# A nanobody interface on uroporphyrinogen-III C-methyltransferase

The target was a bacterial protein annotated as uroporphyrinogen-III C-methyltransferase, possibly a single domain of it. The site combined its N-terminal segment with its last helix and the tail beyond.

Target sequence: MSKPVQLMRVYDAQPPFSSPTFLVDRLWPRGIAKSRLPGVVWLKDVAPGHELRRWFHANPVQWETFVGMYRAELSQHTEWRPLVALLRQPQPITLLYGSRDTERNHAMVLRDFLMEQVALSECE

Starting nanobody: QVQLQESGGGLVQAGGSLRLSCAASGITISTAILAWYRQTPGKQRERIAIILPSGRTKYVDSVKGRFTISRDDAKNTMYLQMNSLIPEDTAVYYCNLKRYTNDGESEFWGRGTQVTVSS

Numbering is sequential along each chain, not by an antibody scheme. Structures and outcomes alike were computed rather than measured, with binding predicted from a model's assessment of the interface. In each round, a script mutated the nanobody, and the variant was compared with the working design, the best one so far.

## CDR2 and CDR3 along the helix

Round 1 made Leu52Trp in CDR2, where leucine packed against the target's Glu116 and Leu120. The variant was predicted to bind much more weakly. The model could not place it with confidence, perhaps because the indole was too large for this spot on the helix.

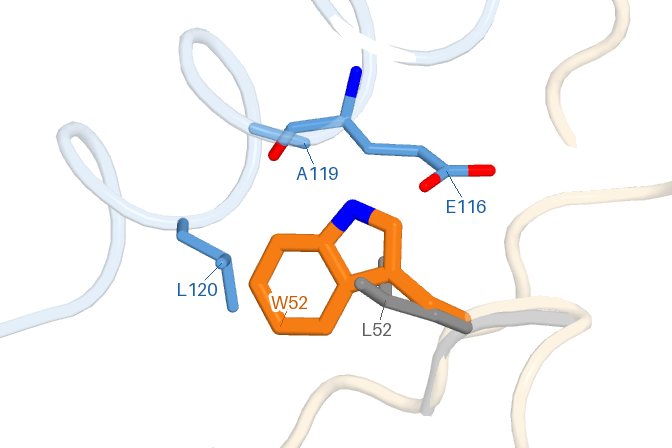
Leu52Trp overlaid on the earlier pose near target Glu116, Ala119 and Leu120, with the old side chain gray, the new one orange and target residues blue. Only one of the repeated predictions is pictured each time, with dashes for its possible hydrogen bonds; a bond that most other predictions lack is treated as absent in the text.

Round 2 combined Tyr100Gly/Asn102Leu/Gly104Pro/Ser106Phe in CDR3. Tyr100 had rested on target Met115, Asn102 had hydrogen-bonded to target Lys3 and Arg111, and the other two only grazed the target's N-terminus. The set was predicted to be severely damaging. No reliable pose emerged, and no single mutation could be blamed.

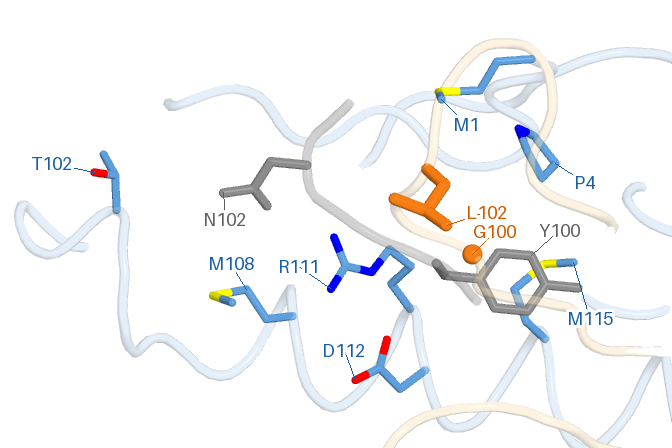
Asn102Leu and Tyr100Gly overlaid on the earlier pose, with target Pro4, Arg111, Asp112 and Met115.

## CDR3 at the target's N-terminus

Asp103Glu, in round 3, lengthened a residue that barely reached target Met1 and Lys3. It was predicted to be tolerated, with no gain, and was not kept. Glutamate stayed just as peripheral.

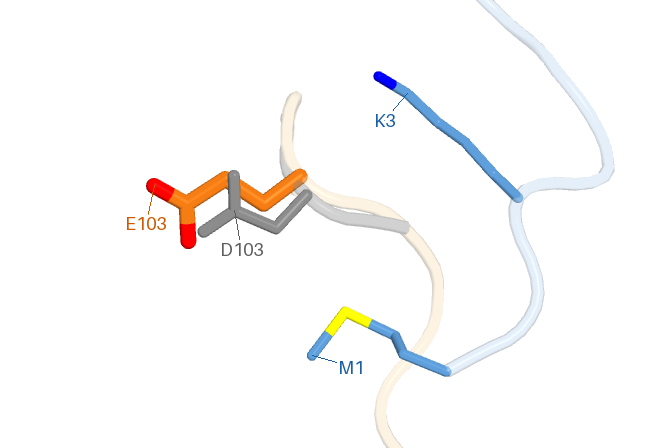
Asp103Glu beside target Met1 and Lys3.

Round 4 tried Glu105Tyr, where glutamate had made a backbone-to-backbone hydrogen bond with target Ser2. This variant was predicted to bind far more tightly and became the working design. Tyrosine kept that bond and packed on target Pro4 and Met115, probably helping by covering nonpolar surface on both the N-terminal segment and the helix. The nanobody's Tyr100 moved from target Met115 to Arg111 and hydrogen-bonded to the Val5 backbone, while its Asn102 lost both hydrogen bonds.

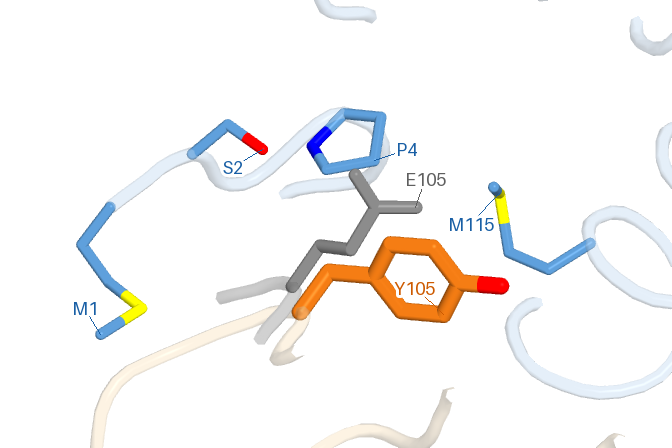
Glu105Tyr with target Met1, Ser2, Pro4 and Met115.

## Contacts across both loops

Round 5 introduced Pro53Tyr/Lys58Asp/Tyr100Phe/Asp103Trp. Pro53 had touched target Glu116 and Asp103 target Met1, while Tyr100 held its contacts with Val5 and Arg111. Lys58 had lain along the target's tail, bonding to the Leu120 backbone and pairing with Glu124. By the model, the variant was far less likely to bind. Its pose was uncertain; an aspartate facing the acidic tail was one plausible cause.

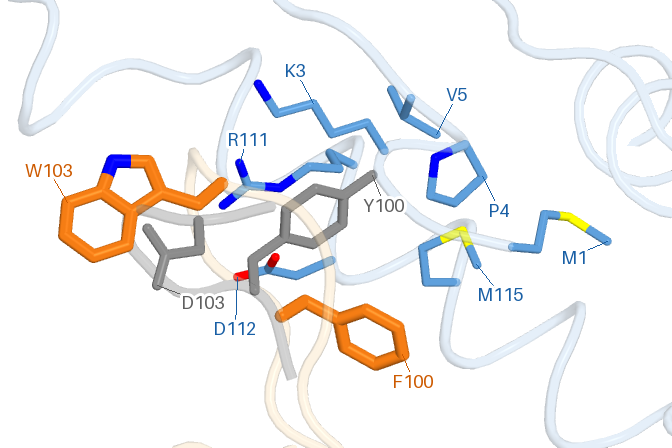
Tyr100Phe and Asp103Trp near target Met1, Lys3, Val5 and Arg111.

In round 6, Tyr105Met replaced the ring lying on target Pro4 and Met115. Predicted binding was much weaker. Methionine retained the backbone bond to target Ser2 but lost both packing contacts, suggesting that a flexible hydrophobic chain could not substitute for the broad ring.

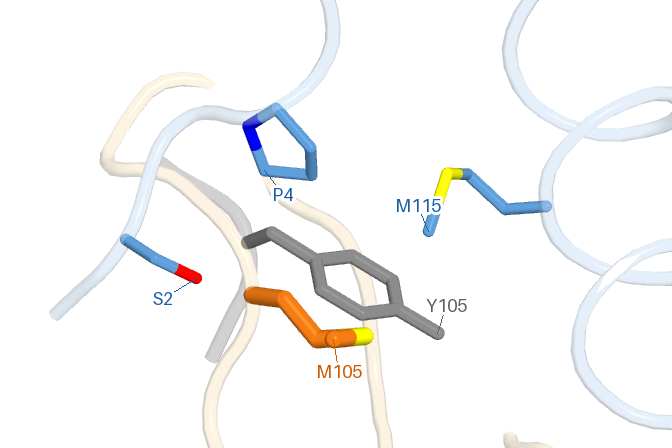
Tyr105Met with target Ser2, Pro4 and Met115.

Round 7 applied Ile50Met/Arg56Tyr/Tyr100Trp/Ser106Glu. Ile50 had packed on target Ala119 and Cys123, and Tyr100 had engaged Val5 and Arg111. Arg56 and Ser106 only brushed target Leu120 and Met1, respectively. The combination was predicted to be highly damaging, and without a dependable pose the cause remained unclear.

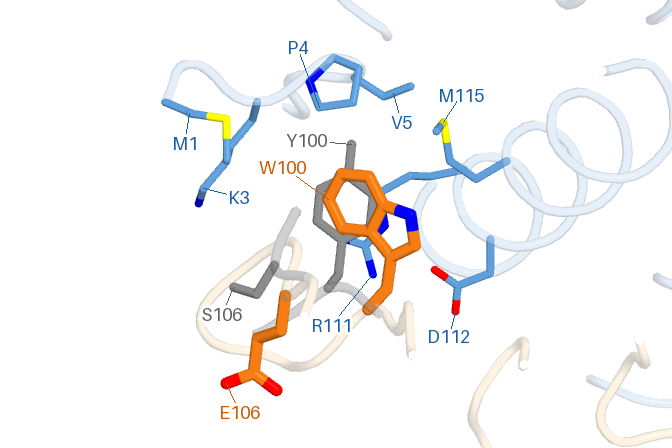
Tyr100Trp and Ser106Glu near target Met1, Val5, Arg111 and Met115.

Ile50Leu/Lys58Ser/Tyr100Trp/Tyr105Asp followed in round 8. It altered two residues facing the target's helix end and tail, and the two tyrosines contacting its Pro4, Val5, Arg111 and Met115. The model rated the variant much less likely to bind. Trp100 packed on target Pro4, Arg111 and Met115, but Asp105 kept only Pro4, Leu50 only Ala119 and Ser58 only Cys123. Losing the ring at 105 and the lysine's polar bonds may have outweighed the tryptophan's packing.

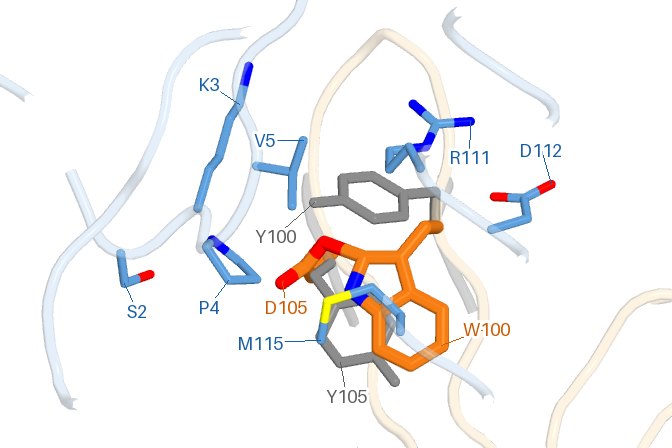
Tyr100Trp and Tyr105Asp with target Ser2, Pro4, Arg111 and Met115.

Round 9 made Ile50Leu/Leu52Arg/Tyr100Phe/Tyr105Trp. The first two positions had covered target Glu116, Ala119, Leu120 and Cys123, and the tyrosines had bridged the target's N-terminal segment and helix. Binding was predicted to be far weaker. No trustworthy pose was found, so the effects could not be separated.

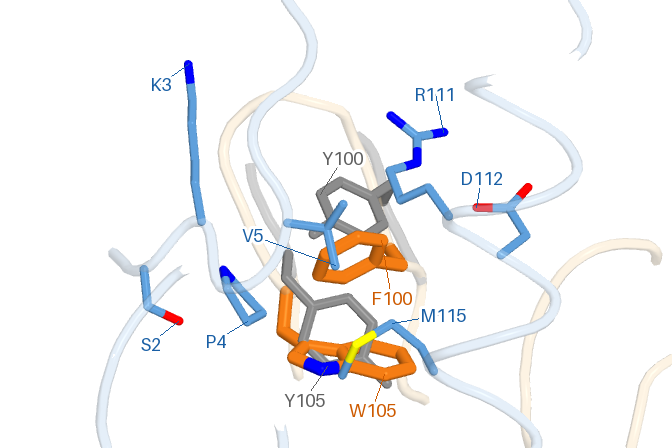
Tyr100Phe and Tyr105Trp overlaid on the earlier pose, near target Pro4, Val5, Arg111 and Met115.

## CDR3 beside the target's Val5 and Arg111

Round 10 isolated Tyr100Phe, removing the hydroxyl from a residue that hydrogen-bonded to the target's Val5 backbone and packed on Arg111. The variant was predicted to bind more weakly. Phenylalanine packed on target Arg111 and Met115, but the Val5 bond disappeared, as did a salt bridge between nanobody Arg47 and target Glu122.

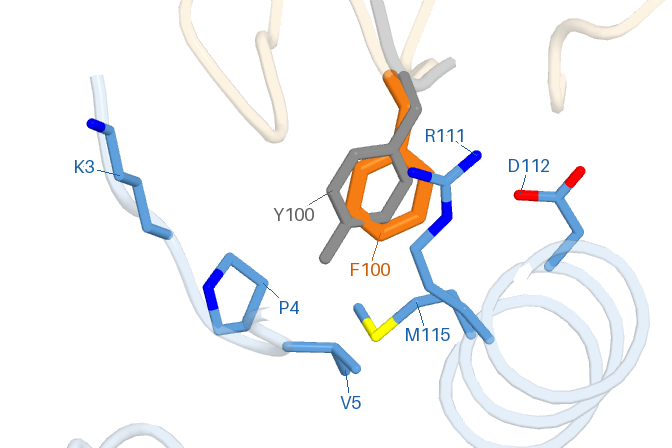
Tyr100Phe among target Pro4, Val5, Arg111 and Met115.

Tyr100Gly, in round 11, removed the same side chain and its contacts altogether. The mutation was predicted to be tolerated, about level with the working design, and was not adopted. Glycine hardly touched the target, and the pose shifted. Nanobody Ile33 reached target Met115, Ile50 reached Leu120, and the Thr101 backbone bonded to Arg111. These gains may have offset the losses, which included Tyr105's bond to target Ser2.

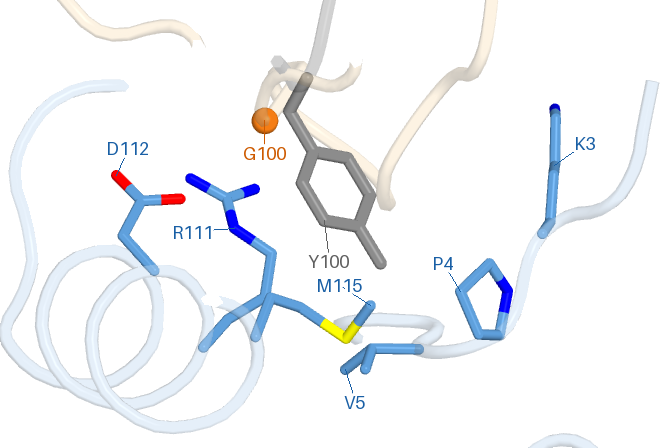
Tyr100Gly near target Val5, Arg111, Asp112 and Met115.

Round 12 tested Tyr100Ser, putting a small polar residue where the ring had met target Val5 and Arg111. The model predicted much weaker binding. Serine hydrogen-bonded to target Arg111 and Asp112, but nanobody Tyr105 lost its bond to Ser2 and Pro53 its contact with Glu116. Neither size nor hydrogen bonding alone explained this series; the outcome seemed to depend on how the rest of the interface settled.

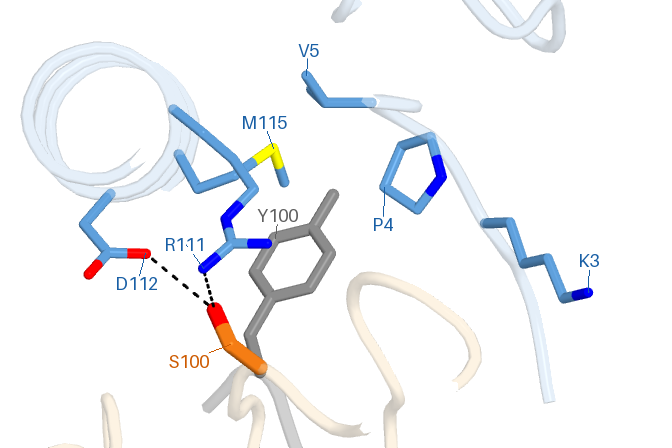
Tyr100Ser with target Val5, Arg111, Asp112 and Met115.

## The end of the helix

In round 13, Ile50Leu was tried alone, at the CDR2 residue packing on target Ala119 and Cys123. It was predicted to be advantageous and entered the working design. Leucine kept Ala119 and exchanged Cys123 for Leu120, so its different branching probably suited this hydrophobic patch. Nanobody Lys58 gave up packing on target Cys123 and Glu124 but bonded to the Glu122 backbone. Nanobody Val60 also reached target Glu124, and Ile33 reached Met115.

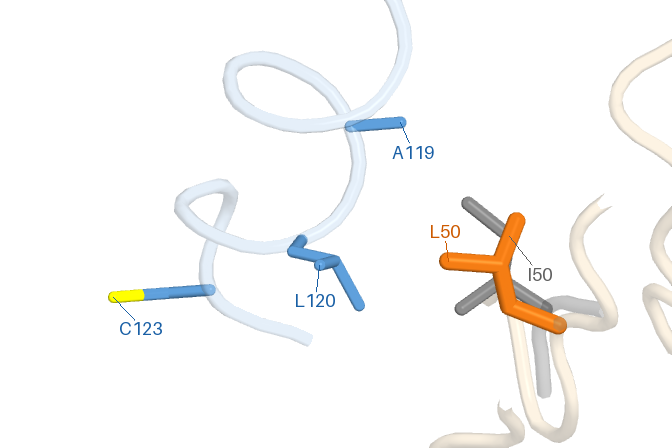
Ile50Leu against target Ala119, Leu120 and Cys123.

## The CDR3 tip

Round 14 made Gly104Asp, where glycine only skimmed target Ser2 and Lys3. Predicted binding was essentially unchanged, and glycine stayed. The aspartate formed no salt bridge despite the nearby lysine.

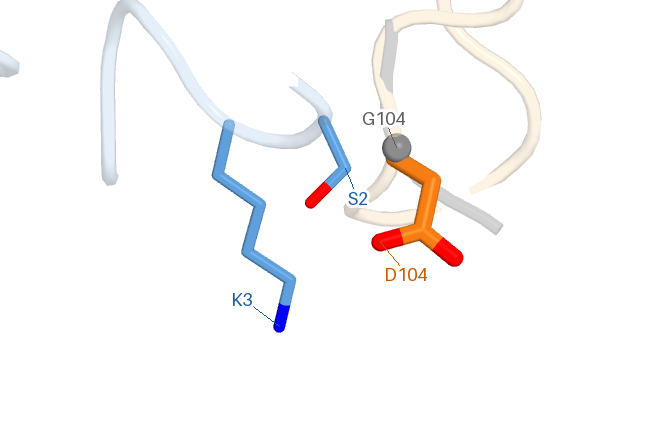
Gly104Asp beside target Ser2 and Lys3.

Round 15 combined Tyr100Phe/Thr101Leu/Gly104Asp/Ser106Ala. Tyr100 had contacted target Val5 and Arg111, Gly104 was marginal, and Thr101 and Ser106 had no steady contacts. The variant was predicted to bind more tightly, and all four mutations were carried forward. Phe100 packed on target Pro4, Val5, Arg111 and Met115, Asp104 formed a salt bridge with Lys3, and the nanobody's Asn102 backbone bonded to Arg111.

Leu101 and Ala106 made no steady contact but may have reshaped the loop. Phe100 alone had lowered predicted binding before Ile50Leu was present, and Asp104 alone had been neutral, so the gain could not be assigned to one mutation.

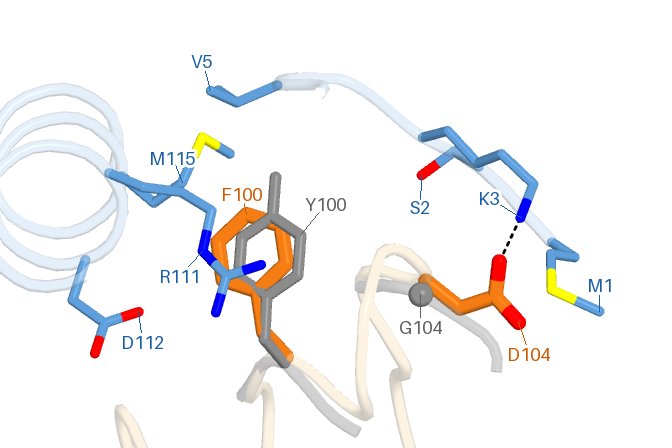
Tyr100Phe and Gly104Asp with target Lys3, Val5, Arg111 and Met115.

## CDR2 and the acidic tail

Lys58Tyr, in round 16, replaced a lysine that packed on target Leu120 and hydrogen-bonded to the backbones of Leu120 and Glu122. By the model, the variant was far less likely to bind. Tyrosine packed on target Leu120 and Cys123 but made neither bond, and nanobody Val60 lost Glu124. Lysine's amine probably suited the exposed carbonyls and negative charge where the helix ended.

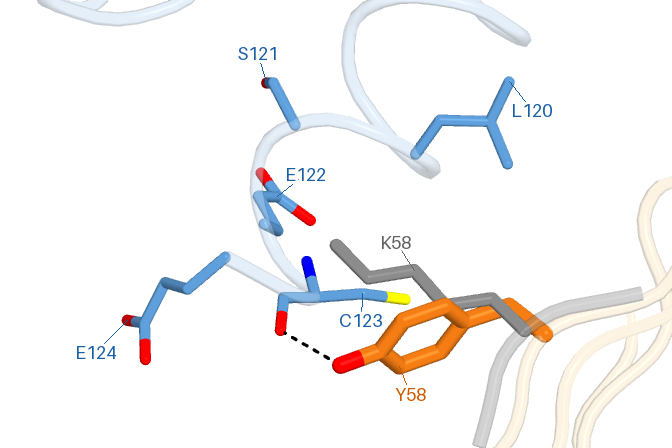
Lys58Tyr near target Leu120, Glu122, Cys123 and Glu124.

Round 17 introduced Ile33Pro/Leu52Ser/Lys58Arg/Tyr105Asp. Ile33, in CDR1, and Leu52 had covered target Glu116, Ala119 and Leu120. Lys58 had bonded to the helix end, and Tyr105 had engaged target Ser2, Pro4 and Met115. The set was predicted to be severely damaging. The model settled on no convincing pose, plausibly because several packing residues changed at once.

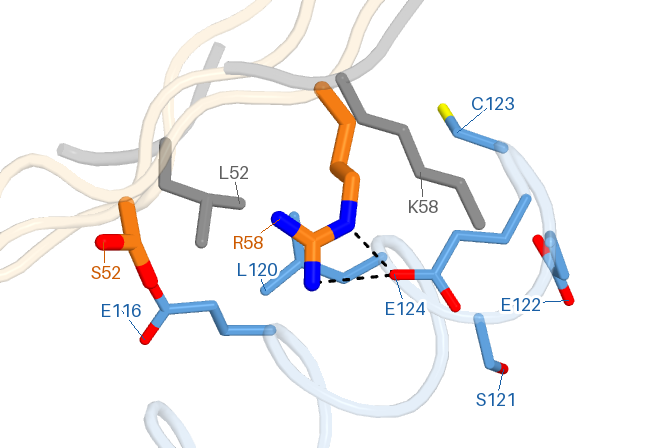
Lys58Arg and Leu52Ser near target Glu116, Leu120, Glu122 and Glu124.

## The interface as a whole

The best design came from round 15 and carried Ile50Leu/Tyr100Phe/Thr101Leu/Gly104Asp/Glu105Tyr/Ser106Ala. It was predicted to bind far more tightly than the starting nanobody, with a confidently modelled interface.

Final nanobody: QVQLQESGGGLVQAGGSLRLSCAASGITISTAILAWYRQTPGKQRERIALILPSGRTKYVDSVKGRFTISRDDAKNTMYLQMNSLIPEDTAVYYCNLKRFLNDDYAEFWGRGTQVTVSS

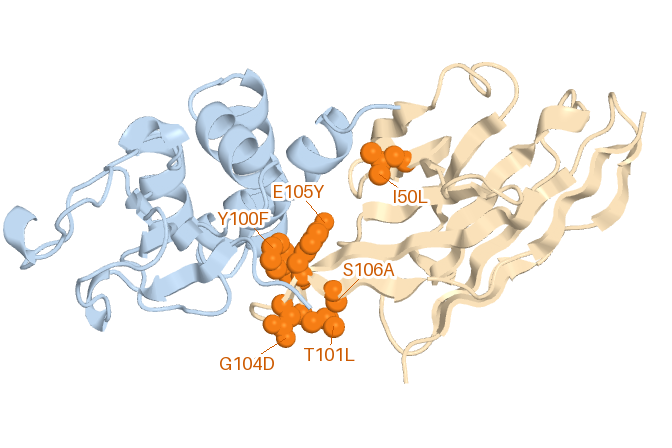
The final complex, with the target pale blue, the nanobody pale orange and side chains that differ from the start as orange spheres.

The predictions favored a nanobody that gripped the target's N-terminal segment and last helix together. Tyrosine at 105 gave the clearest gain, spanning target Pro4 and Met115. Aliphatic residues at 33, 50 and 52 covered the helix around target Glu116, Ala119 and Leu120, with leucine preferred over isoleucine at 50. Lys58 and framework Arg47 supplied positive charge and hydrogen bonds at the helix end and acidic tail. Phenylalanine at 100 and aspartate at 104, facing target Arg111 and Lys3, were favored only as part of the combined CDR3 change.

The predictions argued against tryptophan at 52, tyrosine at 58, serine at 100 and a return to glutamate or a switch to methionine at 105. Every combination that replaced Leu52, Lys58 or Tyr105 also fared much worse, whereas single acidic substitutions at the peripheral positions 103 and 104 made little difference.